Q: A tyrosine sits on a helix at the site in question, on the putative Se/S carrier protein-like domain-containing protein from Eubacteriales.

The target, possibly a single domain, is: MDYGVITFTSTYGAIYAQKVLRGVADVLTMPVLREISLGCGIAVRFQPEDLDAVRAALAASTLKPGEYAFYGVTGSGGALRAERLP

The starting minibinder is: HNFKNLSPEEEARLHQMLMVAFVMFAVSFLRKGKDKRADASLERFFRKSDSMGFYEYVDGIKELFREHPQLKRGLFAQNEDDPELMEVLEEFFN

Computed backbone of the complex, before any changes:
């Protein structure tokens, strides 16, 4: 994947997650991708090499598993593909 | 304050752009932790914001920033290098 994306069921969850990820990974707030079209309109982008660290940090947080989901993104524009990650 | 007659598509795009900008600002502002009352108001707003329509969102943000004027200064400082967003923010608050 070229980058990872986390989706959230709520905007506050998206804000809280970025607080949790401070010092764990450099992440970026972005609009949710049209190809995913789930949850609130806010997503968080992270670098592929940070996936395991980001998973561990969110799993240790007070966010519940149903409140966020991971996607792997490849390509851009019309060739963009987003796949749900386990 | 009020953006002129928007189509539903323009309204949705502007709503999402403002959400991203204000969420990015909120993350940065809350990270500093220098104003506990403003922090609490930001968190309270964003706990409710998913249930708001566009105009309710606009009015709620304007009220939040009226109660905490330092938020506006911080938001403008954070985005000063993005002239398109700065024009939107200036229209939003005027």
């Amino acid at each position: 994947m070229d980058y990872g994306v986390i989706t959230f069921t709520s905007t506050y969850g998206a804000i809280y997650a970025q607080k949790v990820l401070r010092g764990v990974a450099d992440v970026l707030t972005m609009p949710v991708l049209r190809e995913i079209s789930l949850g609130c309109g806010i997503a968080v982008r992270f670098q592929p090499e940070d996936l395991d660290a980001v998973r561990a940090a969110l799993a240790a947080s007070t966010l519940k598993p149903g409140e966020y989901a991971f996607y792997g993104v490849t390509g851009s524009g019309g060739a963009l593909r987003a796949e749900r990650l386990p | 304050h009020n953006f002129k007659n928007l189509s539903p598509e323009e309204e949705a795009r502007l709503h999402q752009m403002l959400m991203v900008a204000f969420v990015m600002f909120a993350v940065s502002f809350l990270r500093k932790g220098k104003d506990k009352r403003a922090d609490a108001s930001l968190e309270r707003f964003f706990r409710k914001s998913d249930s708001m329509g566009f105009y309710e969102y606009v009015d709620g943000i304007k009220e939040l920033f009226r109660e905490h004027p330092q938020l506006k200064r911080g938001l403008f400082a954070q985005n000063e290098d993005d002239p398109e967003l700065m024009e939107v923010l200036e229209e939003f608050f005027n």

How do they meet?

A: Binder helix 2 lies against that tyrosine, target Tyr12, and its neighbours Ser10 and Thr11. Binder helix 1 covers a patch including target Ile15, Pro31 and Ile42. All structures and outcomes here are computed, and none is confirmed by experiment.

Q: Binder Asp50 touches target Ser10 and hydrogen-bonds to Thr11's backbone and side chain. Does D50F favour or disfavour binding?

A: It strongly disfavours predicted binding. No reliable arrangement of the complex emerges, plausibly because phenylalanine cannot accept those hydrogen bonds.

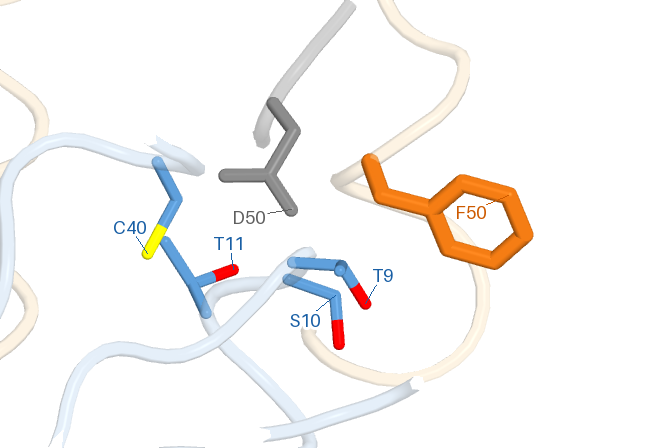
D50F beside target Thr9, Ser10, Thr11 and Cys40, with the old side chain grey, the new orange and target residues blue. The close-ups each come from a single predicted structure, whose polar contacts are dashed; the description keeps to bonds found in a majority of the models.

Q: Binder Gln16 touches target Pro31 and hydrogen-bonds to Gly41's backbone, while binder Phe46 rests on target Thr11 and Ile15. Is Q16Y/F46W likely to strengthen binding?

A: No, predicted binding is far weaker, and the binder's placement becomes uncertain. Either larger side chain might crowd the interface.

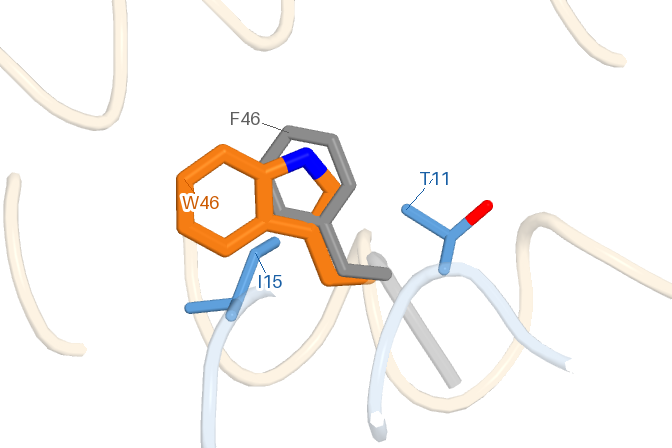
F46W beside target Thr11 and Ile15.

Q: Binder Arg31 lies against target Arg22. What happens with R31A?

A: Predicted binding improves, making this the best design so far. Alanine still touches Arg22, presumably without the repulsion between two positive charges.

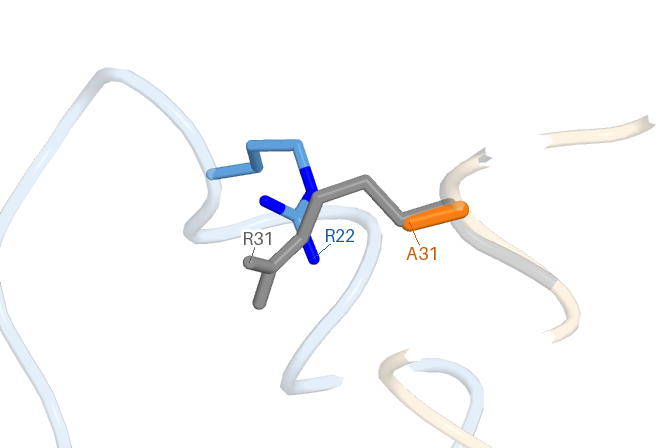
R31A beside target Arg22.

Q: With R31A kept, does D50N, at the aspartate bonded to target Thr11, gain or lose affinity?

A: It is predicted to lose a great deal. Asparagine keeps the Thr11 bonds and adds one to target Thr9's backbone, so the contacts don't explain it. The negative charge may matter.

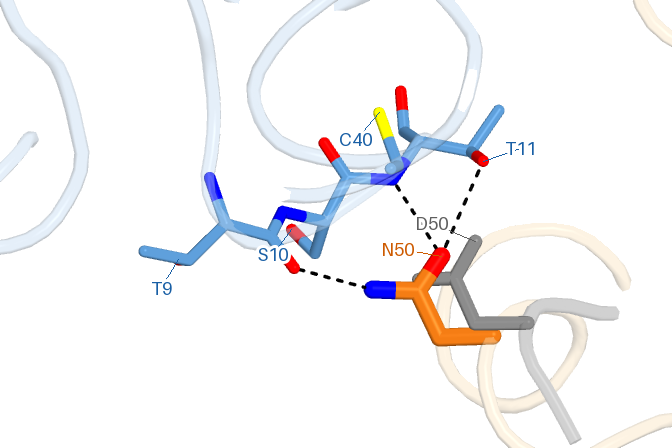
D50N beside target Thr9, Ser10 and Thr11.

Q: Binder Arg47 leans on target Tyr12 and hydrogen-bonds to it. Does R47P favour binding?

A: The prediction heavily disfavours it and gives no dependable placement. Proline probably disrupts binder helix 2.

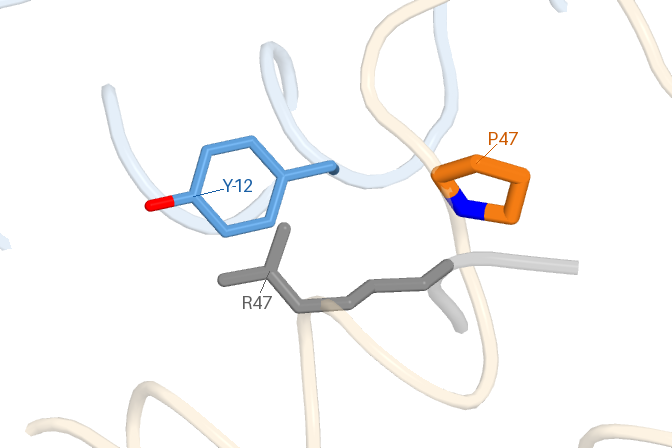
R47P beside target Tyr12.

Q: Binder Val20 touches target Pro31 and Ile42, and binder Val23 touches target Ile15 and Ile42. Is V20N/V23I likely to strengthen binding?

A: No, it is expected to weaken it greatly. Asn20 only grazes target Gly41 and Ile42, Ile23 trades target Ile15 for Thr11, and packing loosens elsewhere. Polarity on a greasy patch, added bulk or both could be responsible.

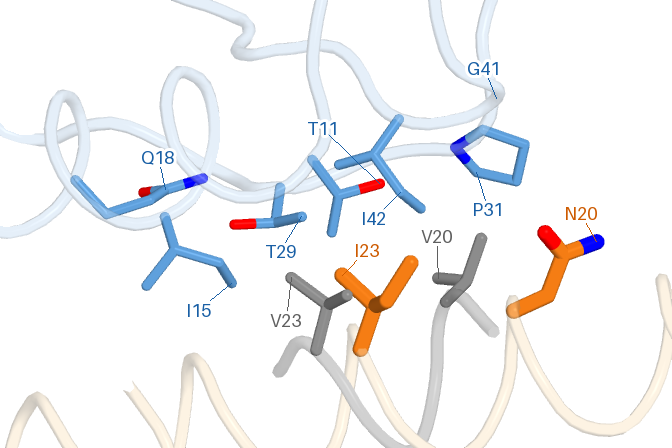
V20N/V23I beside target Thr11, Ile15, Pro31 and Ile42.

Q: Binder Ser49 just brushes target Thr11. What happens with S49T?

A: Predicted binding stays level, and the edit is not kept. Threonine's contact is equally marginal, which likely explains it.

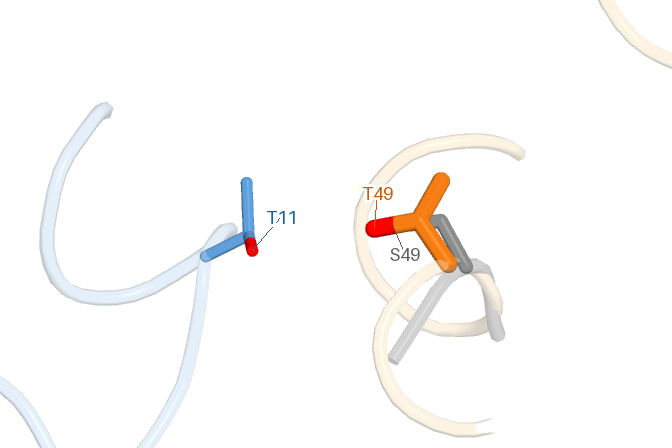
S49T beside target Thr11.

Q: Binder Met24 rests on target Thr29, while Glu80, in a binder loop, has no consistent contact. Does M24R/E80R gain or lose affinity?

A: It gains substantially in predicted affinity, and both edits join R31A in the best design so far. Arg24 keeps the contact and hydrogen-bonds to Thr29's backbone, while binder Val20 now reaches target Met30. Arg80 has no steady partner, so the new bond is a plausible cause, but neither edit is tested alone.

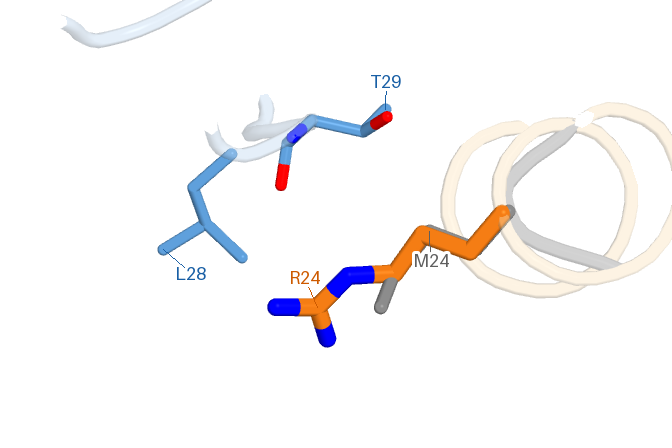
M24R beside target Leu28 and Thr29.

Q: Binder Ala31 touches target Arg22. Does A31S favour or disfavour binding?

A: Neither, in the prediction, so alanine stays. Serine hydrogen-bonds to Arg22, perhaps offset by binder Val20 leaving target Ile42.

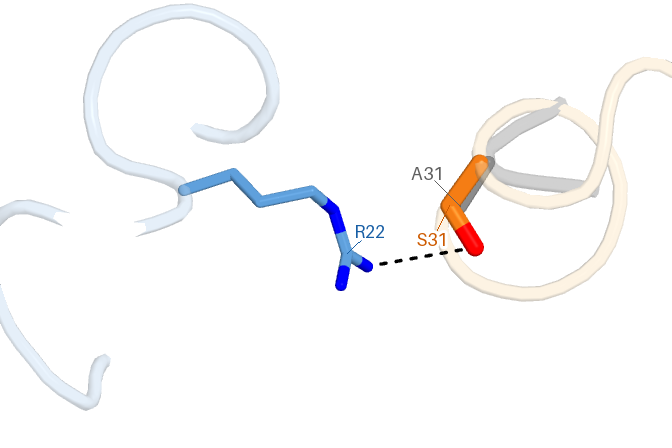
A31S beside target Arg22.

Q: Binder Val23 now nestles among target Ile15, Thr29 and Ile42. Is V23L likely to strengthen binding?

A: No, modelled binding is much weaker. Leucine touches the same residues, so contacts alone give no explanation. Its longer shape may fit poorly.

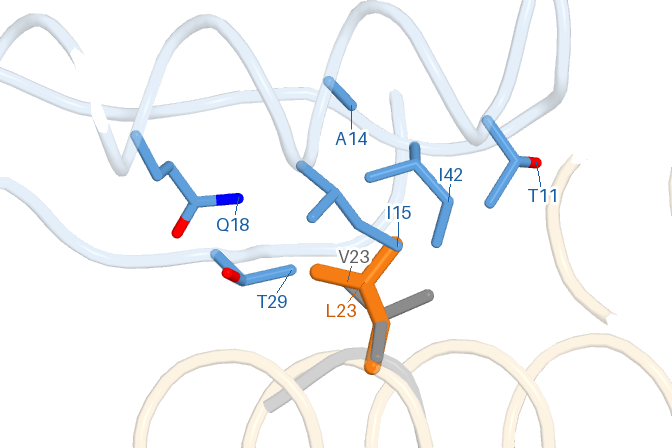
V23L among target Ile15, Thr29 and Ile42.

Q: What happens with V23S/E43H, which changes that valine and binder Glu43, a contact of target Tyr12?

A: Predicted binding deteriorates sharply. His43 still meets Tyr12, but Ser23 hardly reaches its neighbours, and binder Val20 loses target Ile42. Lost hydrophobic packing is a likely cause, though either edit may contribute.

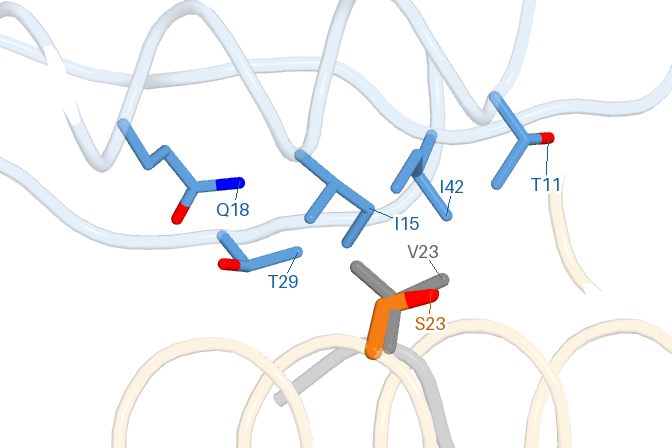
V23S among target Ile15, Thr29 and Ile42.

Q: Binder Met19 sits against target Gly41. Does the M19Y mutant gain or lose affinity?

A: A large loss is predicted. Tyrosine touches target Gly41 and Ile42 and hydrogen-bonds to Thr11, but binder Gln16 loses its bond and binder Val20 loses target Met30 and Ile42. The ring may displace its neighbours.

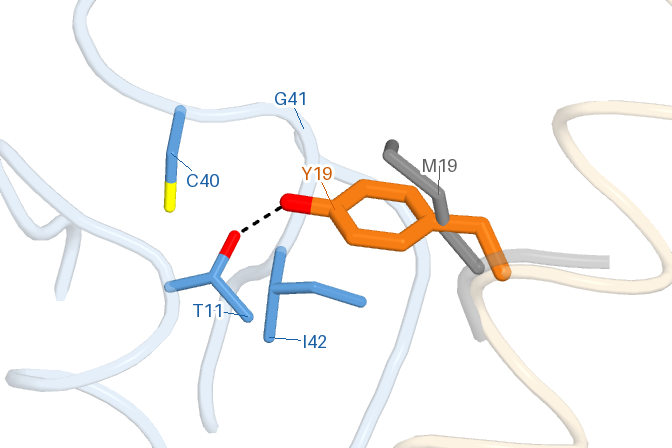
M19Y beside target Thr11, Gly41 and Ile42.

Q: Back at binder Asp50, against target Ser10 and Thr11, does D50K favour binding?

A: It strongly disfavours modelled binding. Lysine bonds to target Phe8's backbone instead of Thr11, and binder Gln16 and Arg47 lose their hydrogen bonds. A long, positive donor apparently cannot replace a short, negative acceptor.

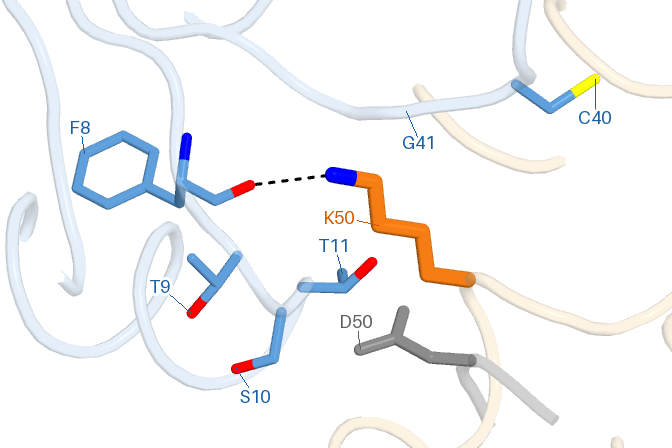
D50K beside target Phe8, Ser10 and Thr11.

Q: Binder Phe46 covers target Thr11 and Ile15. Is F46M likely to strengthen binding?

A: No, it is predicted to weaken it. Methionine keeps only Ile15, suggesting that the broad ring helps span both.

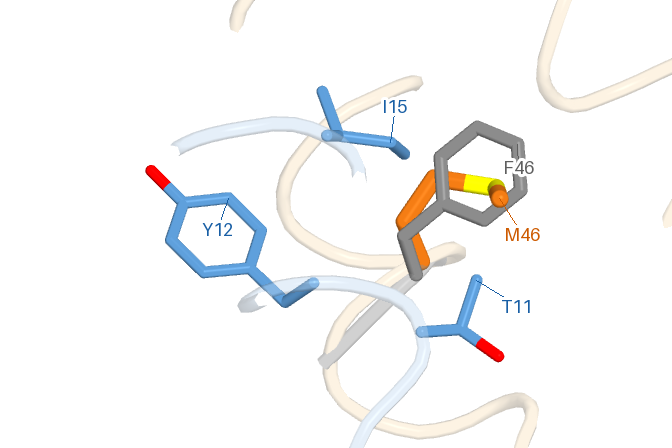
F46M beside target Thr11, Tyr12 and Ile15.

Q: Binder Glu43 lies against target Tyr12. What happens with E43D?

A: Computed binding stays about level, so glutamate remains. Aspartate keeps the contact and adds a hydrogen bond to Tyr12, which may merely replace one to water.

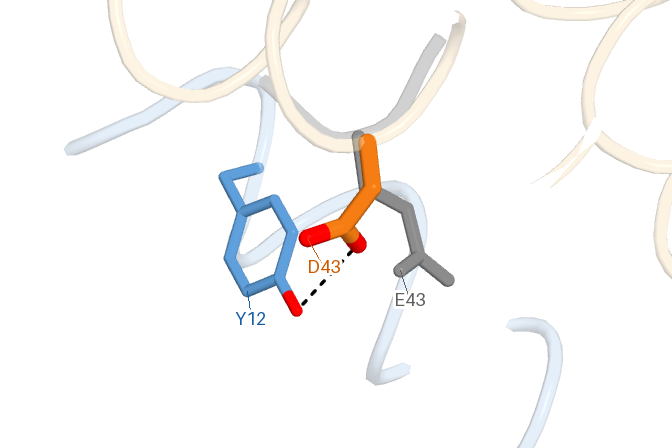
E43D beside target Tyr12.

Q: Does A31T, at the binder alanine touching target Arg22, gain or lose affinity?

A: Predicted affinity holds, and alanine is retained. Threonine still touches Arg22, though binder Gln16 loses its bond to target Gly41. Small neutral residues seem interchangeable here.

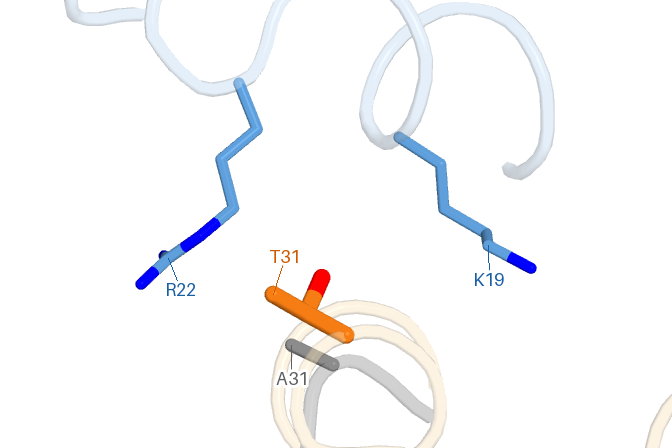
A31T beside target Lys19 and Arg22.

Q: Binder Val20 touches target Met30, Pro31 and Ile42, and binder Val27 touches target Ile15 and Gln18. Does V20M/V27M favour binding?

A: It heavily disfavours predicted binding. Both methionines add target Thr29 to their contacts, but binder Val23 loses it, and binder Gln16 loses target Pro31. Either longer chain could be crowding the interface.

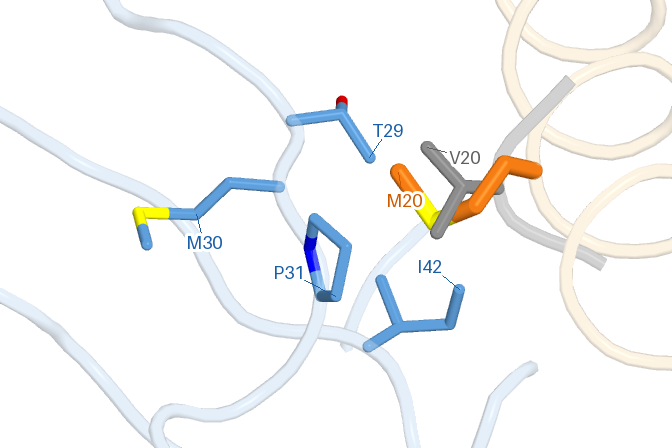
V20M beside target Thr29, Met30, Pro31 and Ile42.

Q: Is R47V, replacing the binder arginine bonded to target Tyr12, likely to strengthen binding?

A: No, it is predicted to be neutral, so arginine stays. Valine touches Tyr12 without the hydrogen bond, suggesting that the bond is dispensable and that proline's problem lies in the backbone.

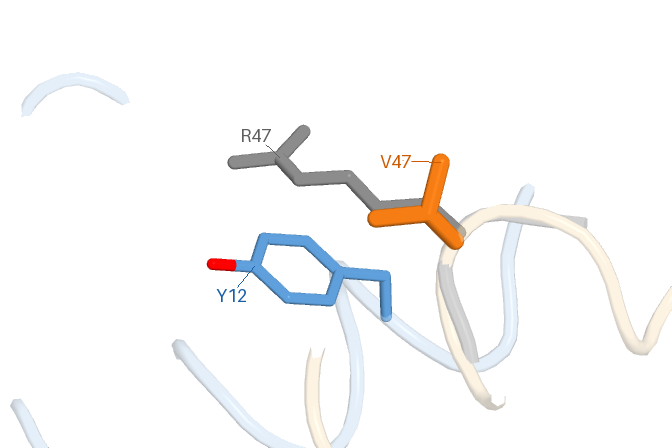
R47V beside target Tyr12.

Q: Which design is best overall?

A: The R31A/M24R/E80R mutant, with a confidently modelled interface and far better predicted binding than the start.

Its sequence is: HNFKNLSPEEEARLHQMLMVAFVRFAVSFLAKGKDKRADASLERFFRKSDSMGFYEYVDGIKELFREHPQLKRGLFAQNRDDPELMEVLEEFFN

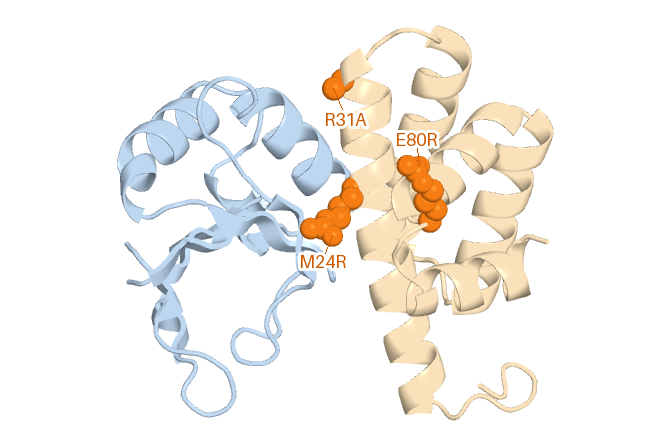
The final complex, with the target pale blue, the binder pale orange and R31A/M24R/E80R as orange spheres.

Q: What does this target want from a binder?

A: On binder helix 1, the predictions favour compact hydrophobic residues, Val20, Val23 and Val27, over target Ile15, Pro31 and Ile42. The evidence is clearest at 23, since 20 and 27 change only alongside other edits. They also favour methionine over tyrosine at 19, and a small neutral residue at 31, facing target Arg22. Binder Gln16 and Arg24 bond to the target's backbone, though Arg24's benefit is seen only together with Arg80.

On binder helix 2, they favour Asp50 against target Thr11, where even asparagine falls far short, and Phe46 spanning target Thr11 and Ile15. Binder positions 43, 47 and 49 allow some variation. They argue against positive charge at 31, proline at 47, and extra bulk or polarity among the central valines, even when a larger side chain adds contacts.